Q: A tryptophan sits on a strand at one edge of this site, just before a loop of two aspartates. The target is an HPr-rel-A system PqqD family peptide chaperone from the Telluria group.

Target sequence: MASSWRLVPGQALLHRGWDDAFVLYNDLSGDTHLLSDGAMAMLIALRDGDVTPDELAAPEVAELLATLRQLDLIEPC

Starting antibody Fv, numbered sequentially along each chain: VH: EVQLQQSGPELVKPGASVKISCKTSGYKGKMRAMYWVKQSLGKSLEWIGGNFVDIDFTTYKQFFKGKATLTVDKSSSTAYMELRSLTSEDSAVYYCARPLYFVNGAMEFWGQGTSVTVSS VL: DIVMTQSQKFMSTSVGDRVSVTCKSSQNVNNYLAWYQQKPGQSPKALIYSGSKLASGVPDHFTGSGSGTDFTLTISNVQSADLAEYFCQQSLIRTSTFGGGTKLEIK

How does the design sit?

A: All structures and binding effects here come from computation, not measurement. Heavy-chain CDR-H2 and CDR-H3 cover a hydrophobic patch that includes target F22, M40, A41, M42 and I44. Around it, heavy-chain K30 and R32 and light-chain R94 meet acidic residues. Each variant is made from, and compared with, the incumbent, the leading design at that point.

Q: What do heavy-chain F57L in CDR-H2 and Y101G in CDR-H3 do?

A: The pair is predicted to be neutral, so the start remains the incumbent. F57 lies against target F22 and Y101 against target E55, whereas the leucine only grazes target D37 and the glycine hardly reaches E55. Heavy-chain I55 gains contact with D37, which may compensate.

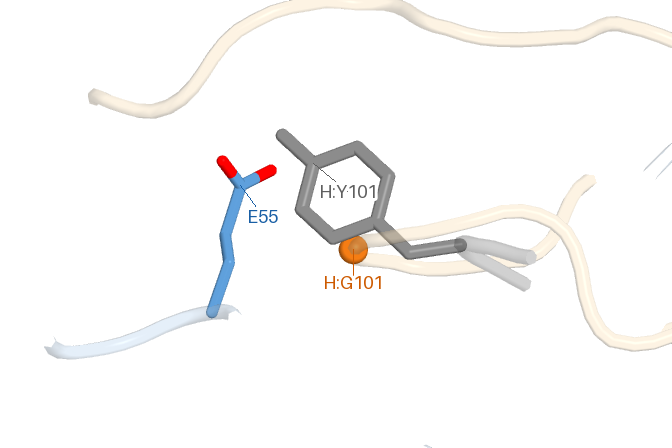
Heavy-chain Y101G is shown by target E55, with the old side chain gray, the new one orange and target residues blue. Each close-up shows one of several predicted models, with close polar atoms joined by dashes; some don't hold up in repeat predictions, and the text doesn't count them.

Q: And heavy-chain F102D with V103T, both in CDR-H3?

A: This variant is a far poorer predicted binder. F102 rests on target A41, M42, E55 and V61, and V103 on target E60. The variant has no reliable placement, so its contacts are unknown. Plausibly, aspartate is ill suited to a greasy patch bordered by glutamates.

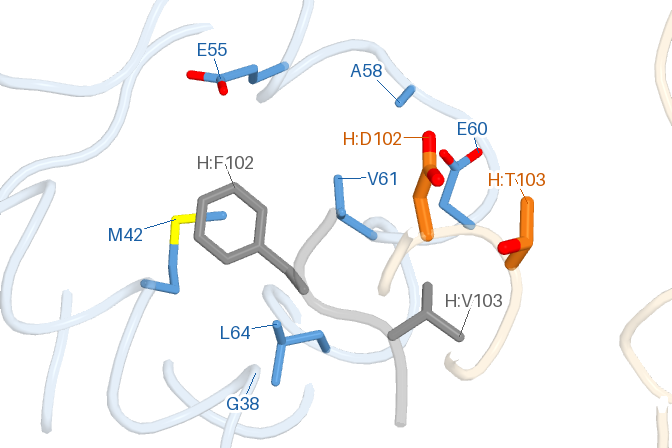
Heavy-chain F102D and V103T are laid onto the earlier pose near target M42, E55, E60 and V61.

Q: What about heavy-chain R32E, in CDR-H1, with V103Y?

A: It comes out behind in the prediction. R32 forms a salt bridge with target E55 and a hydrogen bond to the backbone of target D50, while V103 touches target E60. The new pose is uncertain. Glutamate would probably repel those acids, though the bulky tyrosine could also contribute.

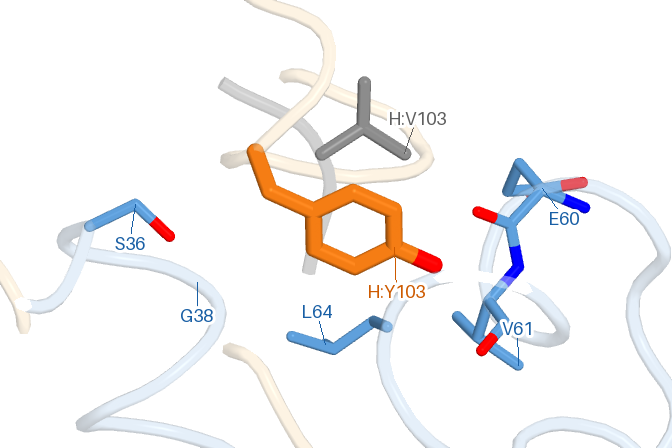
Heavy-chain V103Y is laid onto the earlier pose near target G38, E60 and V61.

Q: How does heavy-chain V103A fare with light-chain R94L, in CDR-L3?

A: The combination underperforms in silico. R94 hydrogen-bonds to the backbone of target W18 and D19, lies along D19 and D20, and pairs with D37. Leucine offers neither charge nor side-chain hydrogen bonds, and alanine has less reach toward target E60. Either loss could matter, and no dependable pose emerges.

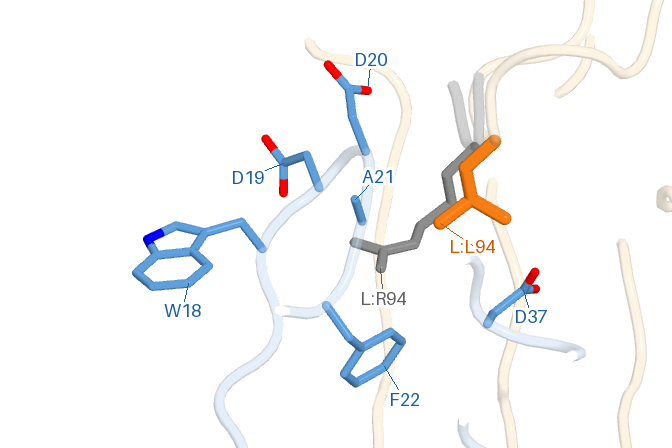
Light-chain R94L is shown with target W18, D19, D20 and D37.

Q: Suppose heavy-chain F102L is paired with light-chain R94Y.

A: That is predicted to be strongly deleterious, again with an unresolved pose. Leucine has less surface than phenylalanine to spread over target A41, M42 and V61, and tyrosine cannot form a salt bridge with target D37. The two effects cannot be separated.

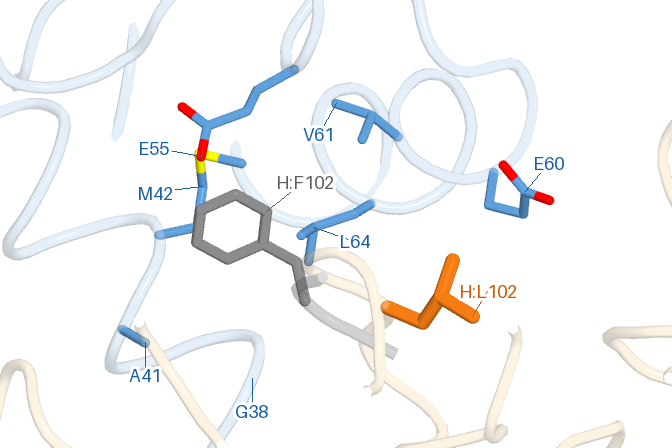
Heavy-chain F102L is shown among target A41, M42, E55 and V61.

Q: What of heavy-chain V103Q with light-chain T95E, in CDR-L3?

A: The prediction is essentially unchanged, and the incumbent stays. Glutamine keeps the valine's contact with target E60 and adds a hydrogen bond to its backbone. T95 only brushes target D20, and the glutamate finds no lasting partner. Position 103 evidently tolerates a long polar side chain.

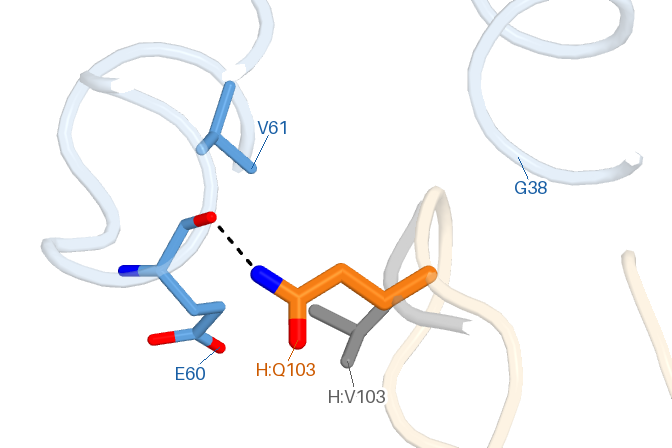
Heavy-chain V103Q is shown near target G38, E60 and V61.

Q: And heavy-chain F52I in CDR-H2 with N104F in CDR-H3?

A: This is a better predicted binder and becomes the incumbent. N104 has no persistent contact, but phenylalanine reaches target G38, V61 and L64. F52 leans on target D37, while isoleucine only skims D37 and A41. The pose shifts, and light-chain R94 loses part of its hold on target D19 and D20. The new hydrophobic contact may outweigh that loss, though neither mutation is tested alone.

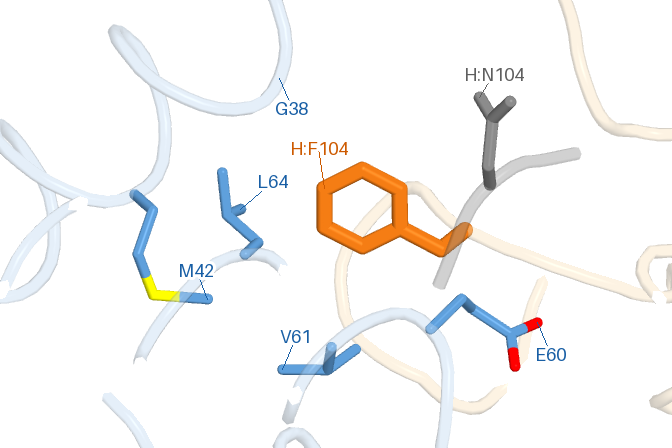
Heavy-chain N104F is shown near target G38, V61 and L64, with the old binder laid onto the new pose.

Q: What happens with heavy-chain F57Y and F102H?

A: They come out behind in the prediction. F57, now against target D19, D20, F22 and D37, gives way to a tyrosine that touches G17 and F22 and hydrogen-bonds to the W18 backbone. Histidine leaves the F102 site on target A41, M42, A45 and E55 to bond with E63. As the pose moves, heavy-chain I55 loses target D37, M40 and A41. The new hydrogen bonds seem a poor trade for hydrophobic cover.

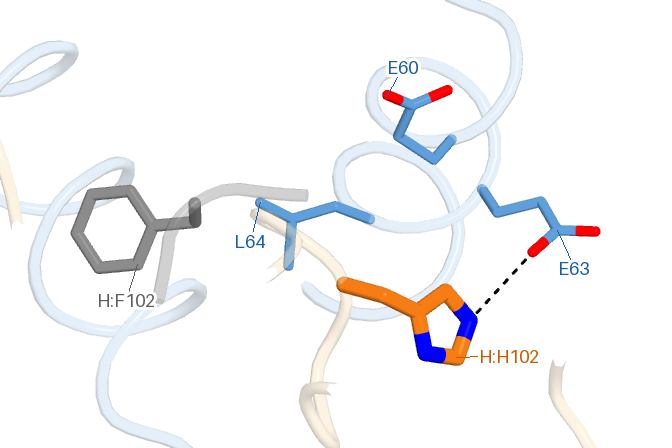
Heavy-chain F102H is shown near target E60, E63 and L64, with the old binder laid onto the new pose.

Q: What about heavy-chain D54I and I55L, neighbors in CDR-H2?

A: This variant outperforms in silico and takes over as incumbent. The aspartate scarcely meets target A41, I44 and A45, whereas isoleucine settles onto A41 and A45. Leucine keeps target F22, M40 and A41, exchanging D37 for I44. Together they plausibly suit this nonpolar helix face better, while removing a negative charge near an acidic surface.

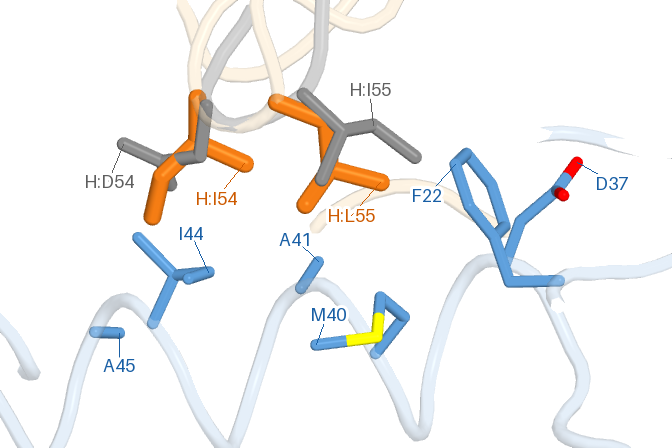
Heavy-chain D54I and I55L are shown against target F22, M40, A41, I44 and A45.

Q: And heavy-chain R32D with L55I?

A: The result is a poorer predicted binder. R32 now bridges target D50 and E55, but aspartate holds neither, and heavy-chain K30 also loses its salt bridge to D50. Isoleucine retains the leucine's partners and adds target D37. That points to the charge reversal as the likelier cause.

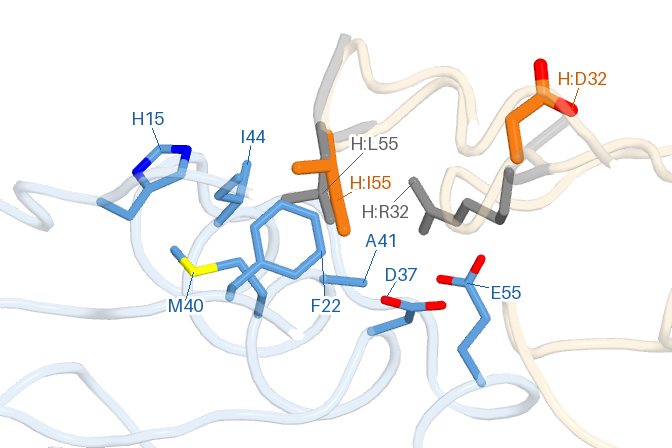
Heavy-chain R32D and L55I are shown with target F22, M40, I44 and E55.

Q: How do heavy-chain R32Y and light-chain T95P fare?

A: They are predicted to be deleterious. Tyrosine preserves the hydrogen bond to the target D50 backbone and makes one to E55, but the arginine's salt bridges are gone. Position 95 stays off the target with either residue. Hydrogen bonding alone may not replace the charge, although heavy-chain F104 also slips off target E60 and V61.

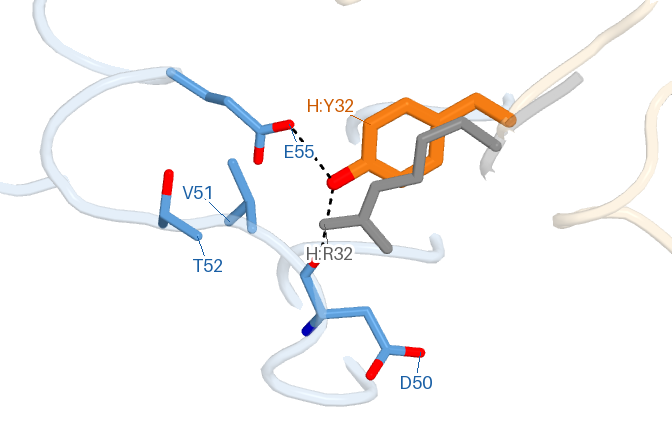
Heavy-chain R32Y is shown by target D50, V51, T52 and E55.

Q: What do heavy-chain I54V and L55F do?

A: The variant falls far behind in the prediction. Valine still touches target A41 and A45, and phenylalanine still touches target F22, M40, A41 and I44. Only the contact between heavy-chain F57 and target G17 disappears, which hardly explains so large a drop. The ring may fit badly where leucine sits.

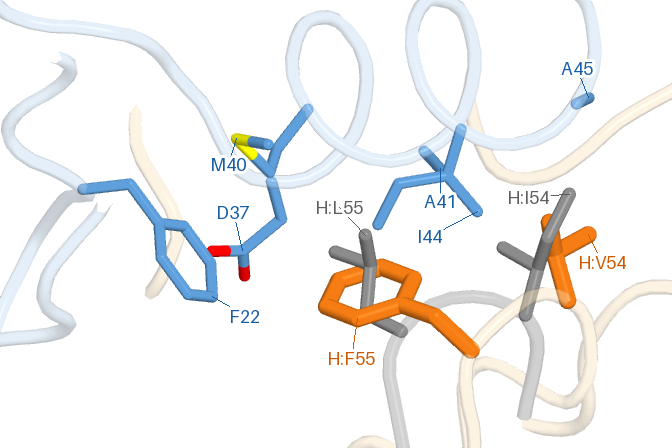
Heavy-chain I54V and L55F are shown against target F22, M40, A41, I44 and A45.

Q: And heavy-chain V103R with light-chain T95P?

A: This pair is predicted to be beneficial and becomes the incumbent. V103 touches target A41 at this stage, while arginine lies along target E60 and forms a salt bridge with it. Heavy-chain K65, in the framework, also gains a bridge to target D19. Better charge matching is the likely reason, though the proline, still clear of the target, could act through loop shape.

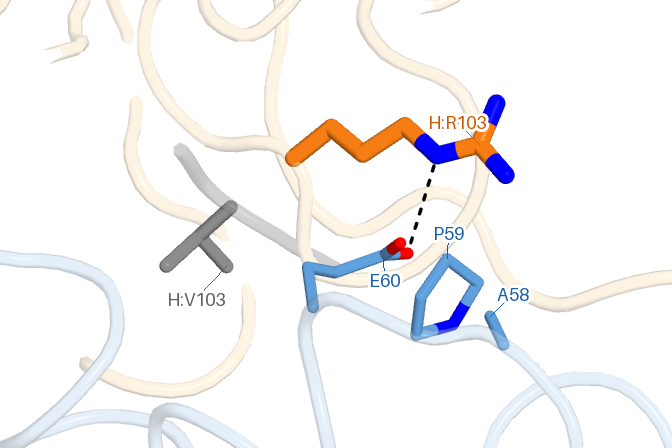
Heavy-chain V103R is shown near target A58, P59 and E60, with the old binder laid onto the new pose.

Q: What about heavy-chain R103K with light-chain R94K?

A: The variant underperforms badly in silico. K103 touches target E60 without the salt bridge. K94 keeps the bridge to target D37 and the hydrogen bond to the D19 backbone, but loses the W18 bond and the close fit along D19 and D20. Charge is conserved, so arginine's reach and broad, flat tip probably matter at one or both positions.

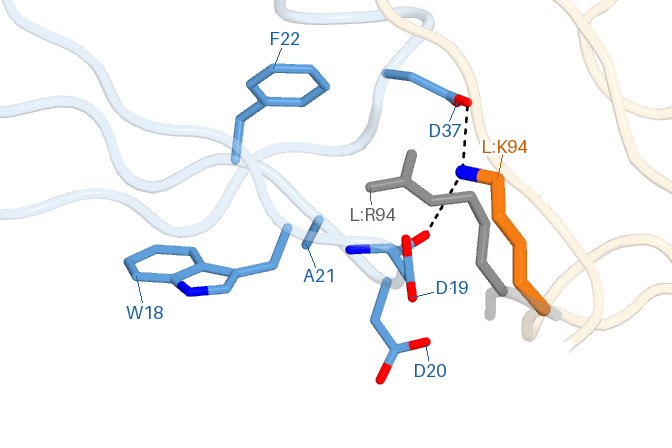
Light-chain R94K is shown with target W18, D19, D20 and D37.

Q: And heavy-chain R32Y with light-chain K53T, in CDR-L2?

A: That makes a poorer predicted binder. Tyrosine hydrogen-bonds to target E55 but gives up the arginine's salt bridges and its bond to the D50 backbone. Threonine drops the lysine's bridge to target E63 and finds no replacement. Both remove positive charge facing acids, so either could be responsible.

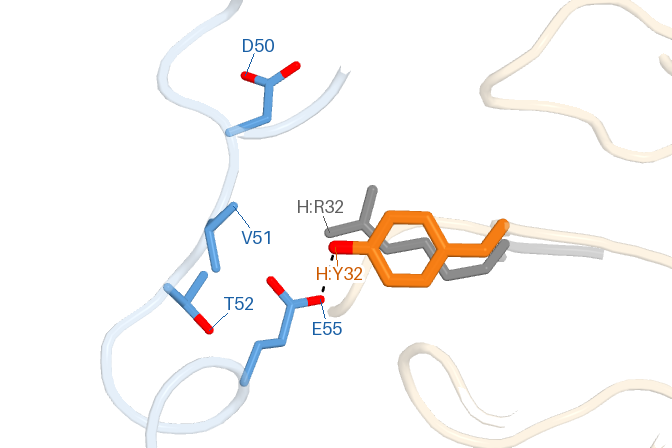
Heavy-chain R32Y is shown beside target D50, T52 and E55.

Q: Which design leads overall?

A: The one carrying heavy-chain F52I, D54I, I55L, V103R and N104F with light-chain T95P. It is a far better predicted binder than the start, with a confidently modelled interface.

Its sequence: VH: EVQLQQSGPELVKPGASVKISCKTSGYKGKMRAMYWVKQSLGKSLEWIGGNIVILDFTTYKQFFKGKATLTVDKSSSTAYMELRSLTSEDSAVYYCARPLYFRFGAMEFWGQGTSVTVSS VL: DIVMTQSQKFMSTSVGDRVSVTCKSSQNVNNYLAWYQQKPGQSPKALIYSGSKLASGVPDHFTGSGSGTDFTLTISNVQSADLAEYFCQQSLIRPSTFGGGTKLEIK

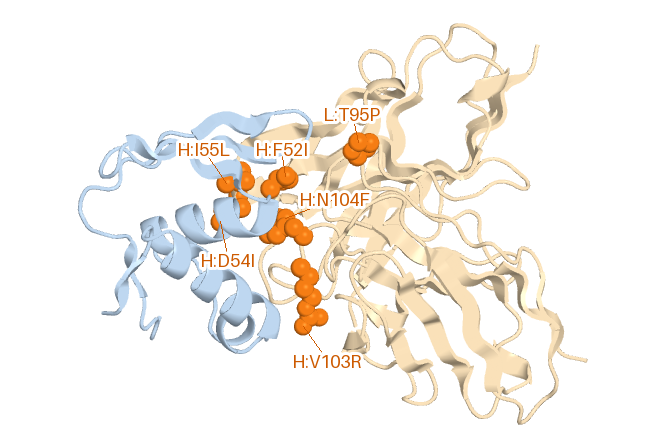
The whole final complex is shown with the target pale blue, the binder pale orange and side chains that differ from the start as orange spheres.

Q: What does this target want from a binder?

A: The predictions favor a hydrophobic center with a positive rim. In the center, heavy-chain I54 and L55 supply aliphatic cover for target F22, M40, A41, I44 and A45. Heavy-chain F102 spreads an aromatic ring over target A41, M42, V61 and L64, with F104 alongside on target D37, G38 and A41.

At the rim, they favor arginine at heavy-chain 32 for target D50 and E55, at heavy-chain 103 for target E60, and at light-chain 94 for target W18, D19, D20 and D37. Heavy-chain K30 and K65 and light-chain K53 add further salt bridges.

They argue against acidic or neutral replacements for heavy-chain R32 or neutral ones for light-chain R94, smaller or polar residues at heavy-chain 102, shrinking heavy-chain 54 while enlarging 55, and treating lysine as equivalent to arginine. Since every variant pairs its mutations, these single-position preferences remain inferences.